# Side-chain replacements in a minibinder for a gamma carbonic anhydrase family protein

The target is a gamma carbonic anhydrase family protein from Bdellovibrionales.

Target sequence: MILRTVRGKTPQIDPSCFIAENAVLVGDLVLGRRSSVWYNVTLRADVASIRIGDESNIQDGTVVHGTFEKYATTIGHRVTVGHMVMLHGCRIGDGCLIGMGSVIMDGALVGENSLVGAGSLITEGKIFPPRSLILGRPARRVRELNEGELRGLEESADHYLLYSSWYRPVTAEPPT

Starting minibinder: GLREVVESVDEFWRANKESKPNIPPAEFRASAERDLAFLKKEFPDVSDEFFDLVLDVYLGETGEPDFERARRVFQ

This is the structural model for those sequences.
């Protein structure tokens, strides 16, 4: 991983995480237990903090940033952030799935256990309650998720725990 | 604030009704109460009495949403 201290803040990464070799992690970032950060991801917490919970996965090519003195970015537990997502100054509740290619802008709140469809644009300040199906450019709440869809969100998080386990290096014990 | 609460529920409840036009009134009310519980956490400075008013104006006794009445009350 490419790790950078900025303004006296060094990323705090739980040792159980998988971090891809070319992921870029900068500044005031906290990443929880068993989370994974995939290839070509940029988590840049230089002007605003980034907080990512446990068992969340940030997939390939995703960029996370915020707005100086206005909007930090928070991502909850067991969140799937799909490929090539742009998260900028938003709050993503626990258990969400953010479909690949989506853009989520400053001040937006995606309530827990929501599904953002691929390629959606969530505009500034939009609030979505828990269990929402969210689609479009600009995005709207289409309906509540059904039980099968809710299970699919949980399965996605479980799958990425499995996938990241294939990448764990063989841990060499220090000399005793 | 008060305006953000009303704007949010109006959007949430329109979408819910459009996606399930024949939703039983009790099921709609249960969903609406979950939405208000969520908004109470996000807007802690808004009184419980205002949230009760919002629920009553939109759903009344029947649980059928009346968006025209709500527009007239909160406009």
């Amino acid at each position: 991983m490419i790790l950078r201290t900025v303004r006296g803040k060094t990323p705090q990464i739980d040792p159980s995480c998988f971090i891809a070799e070319n992921a870029v992690l900068v500044g005031d970032l906290v990443l929880g237990r068993r989370s994974s950060v995939w290839y070509n991801v940029t988590l840049r917490a230089d002007v605003a903090s980034i907080r990512i919970g446990d068992e969340s996965n940030i997939q390939d090519g995703t960029v996370v940033h915020g707005t100086f003195e206005k909007y930090a970015t928070t991502i909850g537990h067991r969140v799937t952030v799909g490929h090539m997502v742009m998260l900028h100054g938003c709050r993503i509740g626990d258990g969400c799935l953010i479909g690949m290619g989506s853009v989520i802008m400053d001040g937006a709140l995606v309530g827990e256990n929501s599904l953002v469809g691929a390629g959606s644009l969530i505009t500034e300040g939009k609030i979505f309650p828990p269990r929402s199906l969210i689609l479009g450019r600009p995005a709207r709440r289409v309906r509540e998720l059904n039980e099968g869809e809710l299970r699919g969100l949980e399965e996605s998080a479980d799958h990425y725990l499995l996938y990241s386990s294939w990448y764990r290096p063989v841990t060499a014990e220090p000399p005793t | 604030g008060l305006r953000e609460v009303v704007e949010s529920v109006d959007e949430f409840w329109r979408a819910n009704k459009e996606s399930k036009p024949n939703i039983p009134p009790a099921e709609f009310r249960a969903s609406a109460e979950r939405d208000l519980a969520f908004l109470k956490k996000e807007f802690p400075d808004v009184s419980d009495e205002f949230f009760d008013l919002v629920l009553d104006v939109y759903l009344g006794e029947t649980g059928e949403p009346d968006f025209e009445r709500a527009r007239r009350v909160f406009q």

All structures and binding outcomes described here are predicted by computation, not measured in the laboratory.

## Trial 1: p.Ser31Lys and p.Phe38Ile

With p.Ser31Lys and p.Phe38Ile, the binder scores below the starting design, which remains the reference, the best design so far. In the binder's second helix, Ser31 hydrogen-bonds to target Glu144, while Phe38 rests against target Leu109, Gly111 and the loop from Ile127 to Pro130. The variant has no reliable bound model. A smaller, branched isoleucine may cover that broad patch poorly, although the lysine could also be responsible.

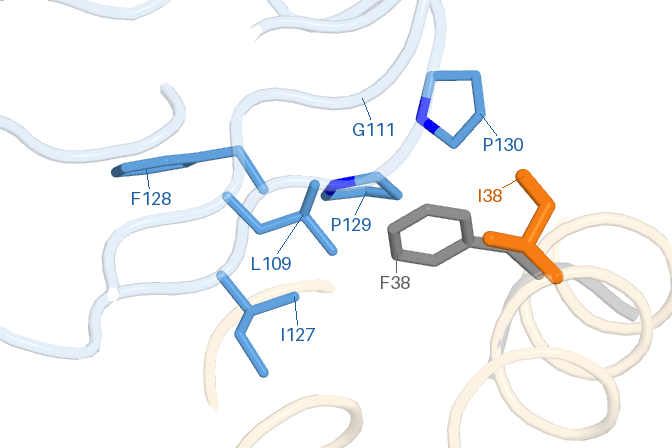
The p.Phe38Ile variant overlaid on the reference near target Leu109, Gly111 and Ile127 to Pro130, with the old side chain gray, the new one orange and target residues blue. Dashes in these pictures mark polar contacts in a single prediction; some don't hold up in repeat predictions, and the text doesn't count them.

## Trial 2: p.Ser8Thr and p.Phe43Ile

The pair p.Ser8Thr and p.Phe43Ile ranks about level with the reference and is not kept. Thr8, in the binder's first helix, only grazes target Ile127, as serine does. In a binder loop, Ile43 preserves the phenylalanine's contact with Ile127, suggesting that no ring is required there. Elsewhere, binder Phe12 trades target Ile127 for Arg141, and binder Ala15 gains contact with target Val142.

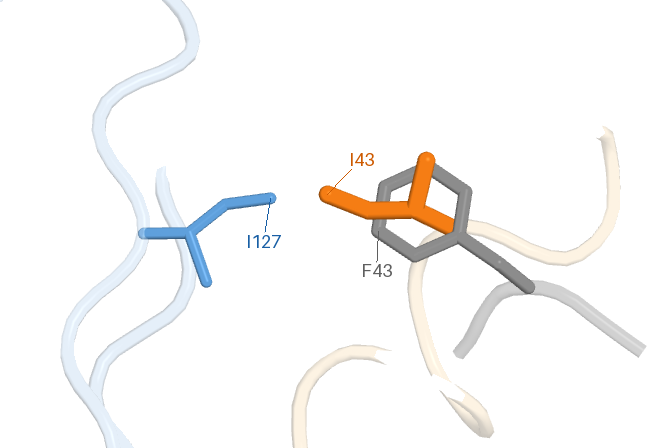
The p.Phe43Ile replacement beside target Ile127.

## Trial 3: p.Ser19Gln and p.Phe38Trp

Computed binding goes down with p.Ser19Gln and p.Phe38Trp, so the reference stands. Ser19, in the binder's first helix, lies against target Arg143, and Phe38 covers the patch around target Pro129. Both replacements add bulk at existing contacts, and the variant cannot be placed on the target with confidence. Crowding at either site is plausible.

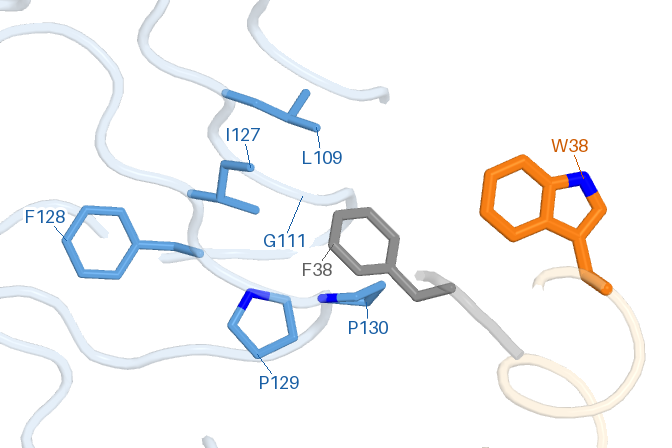
The p.Phe38Trp variant overlaid on the reference, with target Leu109, Gly111 and Ile127 to Pro130.

## Trial 4: p.Phe12Gln and p.Ser19Gly

Combining p.Phe12Gln with p.Ser19Gly gives a design that scores far above the reference and takes its place. In the binder's first helix, Phe12 lies against target Ile127, Phe128 and Pro129. Its successor, Gln12, keeps the Pro129 contact, reaches target Arg141 and hydrogen-bonds to the backbone of Ile127, something a phenyl ring cannot do.

Gly19 gives up serine's packing against target Arg143 and only brushes that residue and Val142. Meanwhile, binder Asn16 gains a hydrogen bond to the backbone of target Glu144. Polar pairing with the target backbone may explain the gain, but the two replacements' shares cannot be separated.

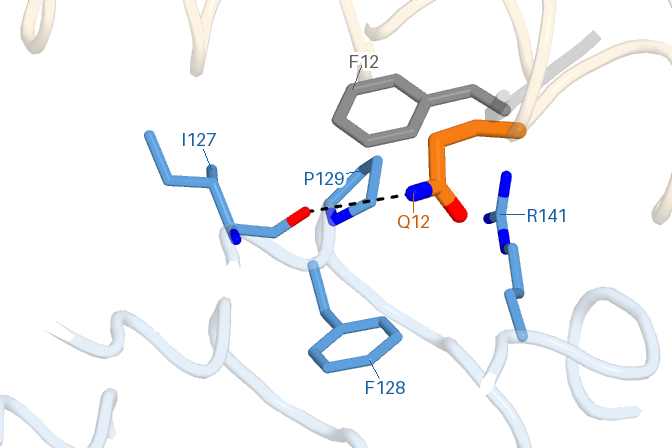
The p.Phe12Gln replacement with target Ile127, Phe128, Pro129 and Arg141.

## Trial 5: p.Ser31Arg and p.Asp48Glu

A variant carrying p.Ser31Arg and p.Asp48Glu ranks far worse than the new reference and is discarded. Binder Asp48, in the third helix, has no lasting target contact, whereas binder Ser31 hydrogen-bonds to target Glu144. Arginine could in principle pair with that glutamate, but no dependable complex emerges. Its length may be awkward where a short hydroxyl side chain already reaches.

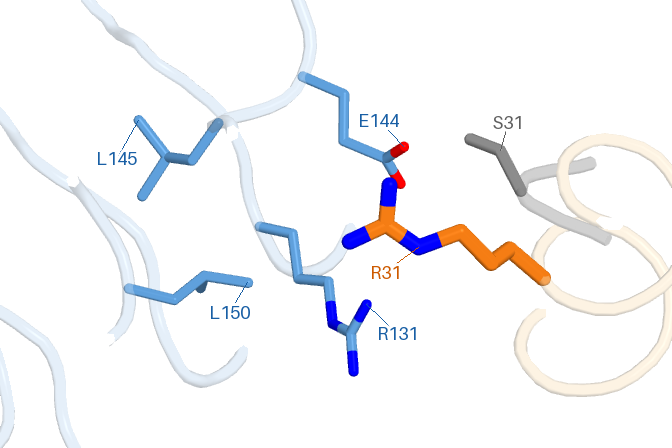
The p.Ser31Arg variant overlaid on the reference, with target Arg131, Glu144, Leu145 and Leu150.

## Trial 6: p.Ser8Trp and p.Ser31Arg

Together, p.Ser8Trp and p.Ser31Arg send computed binding far down, and neither is carried forward. Tryptophan puts a large ring where binder Ser8 scarcely meets target Ile127, and arginine again removes the hydroxyl that bonds to target Glu144. The binder's placement is uncertain. Arg31 is common to this loss and the previous one, making it the likelier cause and leaving the effect of Trp8 unresolved.

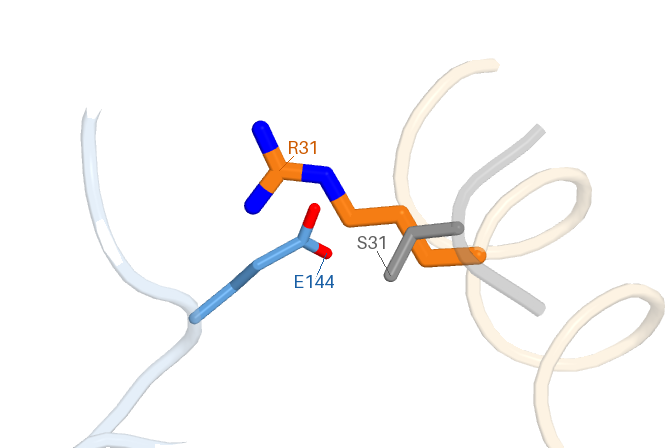
The p.Ser31Arg replacement beside target Glu144.

## Trial 7: p.Glu11Asp and p.Gly19Ile

With p.Glu11Asp and p.Gly19Ile, the design scores far below the reference, which is retained. Glu11, in the binder's first helix, forms a salt bridge with target Lys126, and aspartate offers the same charge with less reach. Isoleucine adds a branched side chain where binder Gly19 skims target Val142 and Arg143. Either a stretched ion pair or crowding could contribute, but there is no trustworthy bound model to distinguish them.

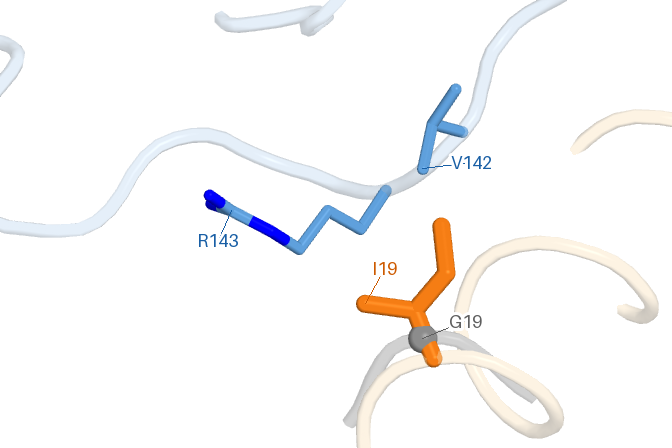
The p.Gly19Ile variant overlaid on the reference, with target Val142 and Arg143.

## Trial 8: p.Arg34Ile and p.Phe43Met

The replacements p.Arg34Ile and p.Phe43Met rank far worse and are dropped. Arg34, in the binder's second helix, lies against the like-charged target Arg131 but forms a salt bridge with target Glu144. Isoleucine removes both the possible repulsion and the attraction, while methionine changes binder position 43, which touches target Ile127. No convincing complex is predicted. Since position 43 accepts another nonpolar residue in trial 2, the missing salt bridge is the stronger suspect.

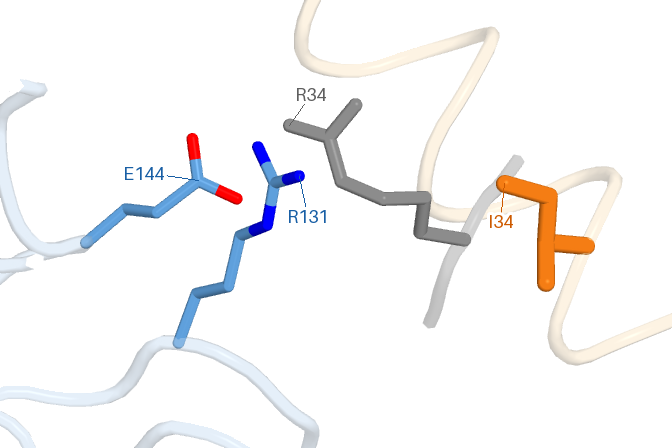
The p.Arg34Ile variant overlaid on the reference, with target Arg131 and Glu144.

## Trial 9: p.Glu11Lys and p.Phe43Leu

Computed binding drops steeply with p.Glu11Lys and p.Phe43Leu, leaving the reference unchanged. Binder position 11 switches from a salt-bridge partner of target Lys126 to a residue of the same charge. Leucine keeps binder position 43, next to target Ile127, nonpolar. The charge reversal seems the more disruptive change, though the variant's bound arrangement is too uncertain to confirm this.

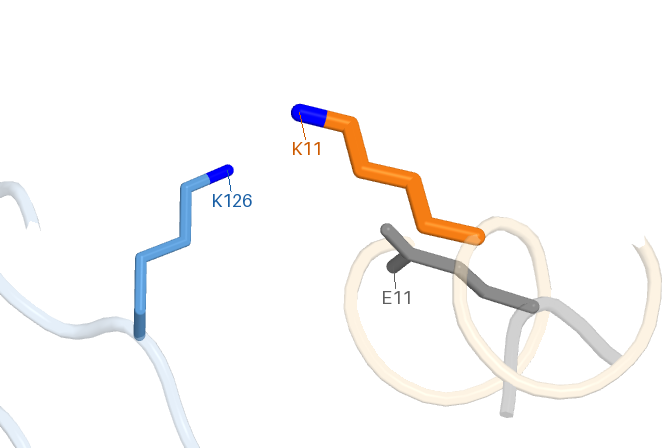
The p.Glu11Lys replacement beside target Lys126.

## Trial 10: p.Ser8Trp and p.Phe43Lys

The design with p.Ser8Trp and p.Phe43Lys ranks far better and becomes the reference, retaining Gln12 and Gly19. Where binder Ser8 makes only glancing contact, Trp8 lies against target Ile127 and Pro129 and hydrogen-bonds to the Ile127 backbone. Tryptophan suits such a site because it combines a broad nonpolar face with a hydrogen-bond donor.

Binder Lys43 loses the phenylalanine's contact with Ile127 and has no stable target partner. In this design, binder Gln12 keeps only its Pro129 contact, and binder Glu11 no longer holds target Lys126. Trp8 appears to take over the grip on Ile127, perhaps helped by the departure of the Phe43 ring, but neither replacement is tested alone.

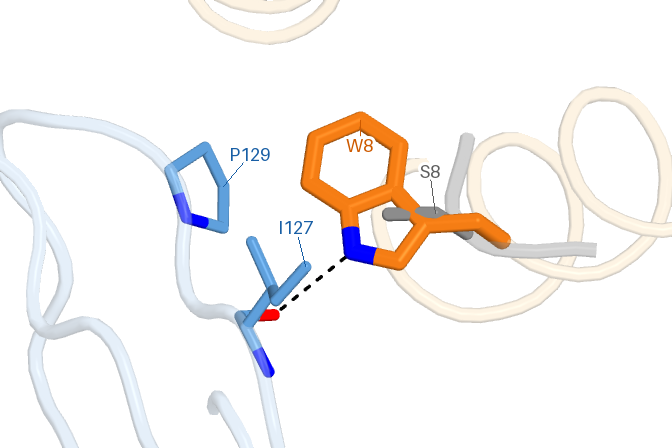
The p.Ser8Trp replacement with target Ile127 and Pro129.

## Trial 11: p.Glu11Lys and p.Gln12Glu

Adding p.Glu11Lys and p.Gln12Glu yields a variant that scores far below the updated reference and is set aside. Binder Glu11 now lacks a persistent contact, so a broken salt bridge is not an adequate explanation. Lysine might still be unfavorable near target Lys126, and glutamate puts a charge where binder Gln12 meets the nonpolar target Pro129. Without a credible bound model, both ideas remain tentative.

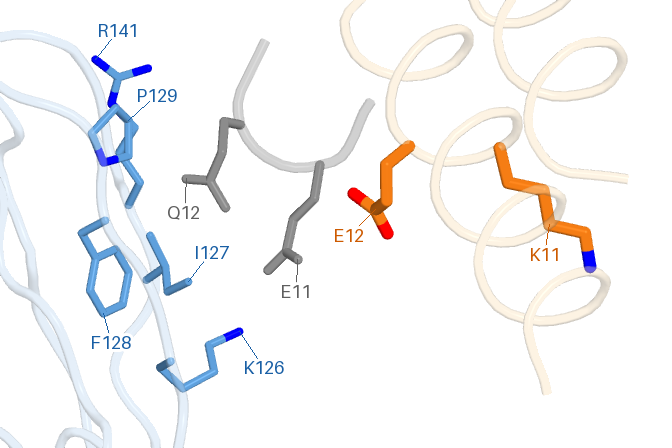
The p.Gln12Glu and p.Glu11Lys variant overlaid on the reference, with target Lys126 to Pro129 and Arg141.

## Trial 12: p.Glu11Asp and p.Gln12Tyr

With p.Glu11Asp and p.Gln12Tyr, computed binding goes down sharply, and the reference stays. Aspartate shortens a binder side chain with no regular target partner, though it also supports helices less well than glutamate. Tyrosine restores a ring at binder position 12, where it might compete with binder Trp8 for room at target Pro129. The modelled complex is too doubtful to settle the cause.

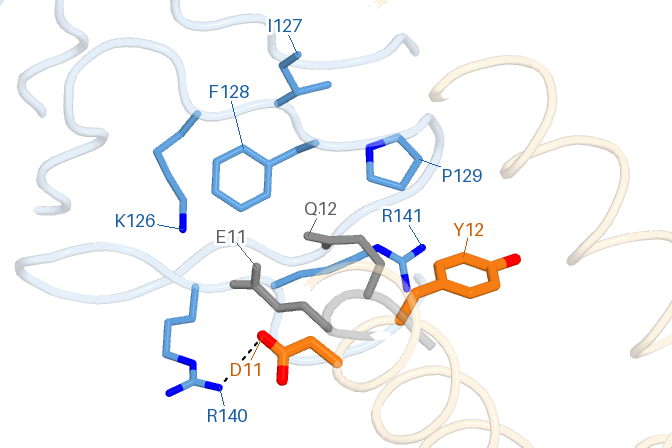
The p.Gln12Tyr and p.Glu11Asp replacements with target Lys126 to Pro129, Arg140 and Arg141.

## Trial 13: p.Phe38Tyr and p.Glu42Leu

The pair p.Phe38Tyr and p.Glu42Leu ranks far worse than the reference and is not adopted. Tyrosine brings a hydroxyl to the largely nonpolar target patch under binder Phe38. One helical turn away, binder Glu42 touches target Leu109 and forms a salt bridge with target Arg91. Leucine could preserve the packing but not the ion pair. The variant finds no well-defined position, and either change could be costly.

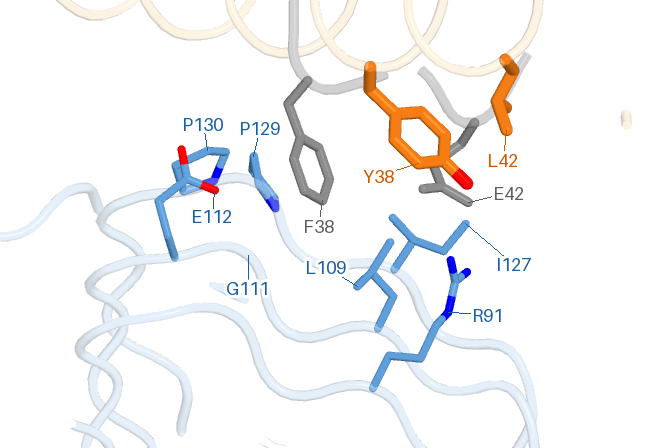
The p.Phe38Tyr and p.Glu42Leu variant overlaid on the reference, with target residues including Arg91, Leu109, Ile127 and Pro129.

## Trial 14: p.Lys20Arg and p.Phe38Trp

Carrying p.Lys20Arg and p.Phe38Trp, the binder scores far below the reference, so both are left behind. In a binder loop, Lys20 lies against target Arg143 and Glu144. Arg20 keeps the first contact and forms a salt bridge with the second. Binder Trp38 touches the same target residues as Phe38. These contacts do not explain the loss, although Trp38 also appears in the lower-ranking variant of trial 3, hinting at a poorer fit for the larger ring.

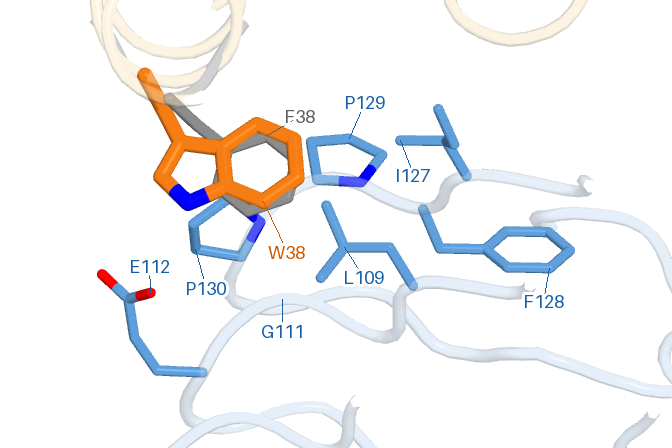
The p.Phe38Trp replacement with target Leu109, Gly111, Glu112 and Ile127 to Pro130.

## Trial 15: p.Glu42Gln and p.Leu53Glu

Computed binding falls far below the reference with p.Glu42Gln and p.Leu53Glu, and neither is kept. Glutamine resembles binder Glu42 in shape and could still touch target Leu109, but lacks the charge that pairs with target Arg91. Leu53, in the binder's third helix, has no consistent target contact, so a charge there might instead disturb the binder's own fold. No reliable complex is available to separate these possibilities.

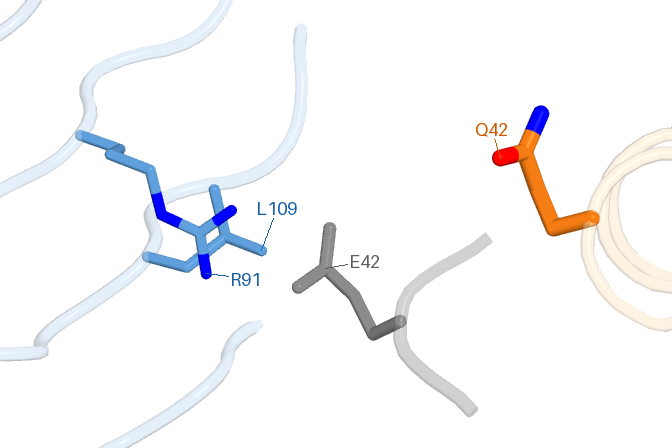
The p.Glu42Gln variant overlaid on the reference, with target Arg91 and Leu109.

## The resulting design

The best design comes from trial 10 and carries p.Ser8Trp, p.Phe12Gln, p.Ser19Gly and p.Phe43Lys. It ranks far better than the start, and its interface is predicted with confidence.

Final sequence: GLREVVEWVDEQWRANKEGKPNIPPAEFRASAERDLAFLKKEKPDVSDEFFDLVLDVYLGETGEPDFERARRVFQ

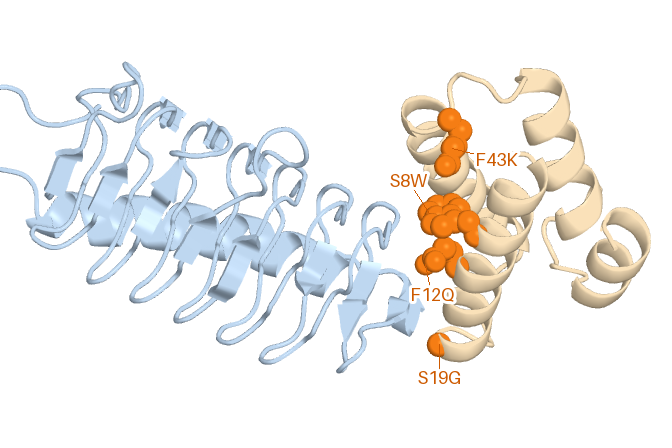
The whole final complex, with the target pale blue, the binder pale orange and side chains that differ from the start as orange spheres.

## What this target wants from a binder

The predictions favor covering the target's Ile127 to Pro130 loop with two aromatic binder residues: Phe38, which also reaches Leu109 and Gly111, and Trp8, which adds a backbone hydrogen bond. Neutral, polar Gln12 sits alongside them. Binder position 43 need not touch the target.

Along the target strand from Arg141 to Glu144, the models favor small binder residues, Ala15 and Gly19, together with polar partners. Target Glu144 takes hydrogen bonds from binder Asn16 and Ser31, a salt bridge from Arg34 and packing from Lys20. Acidic binder residues Asp35 and Glu42 pair with target Arg141 and Arg91, respectively.

Because every trial changes two residues, the cautions are inferences. The predictions discourage long basic side chains at binder position 31, bulk at 19, isoleucine, tyrosine or tryptophan at 38, and loss of charge at 34 or 42. They also favor keeping Glu11 over aspartate or lysine, and Gln12 over glutamate or an aromatic ring.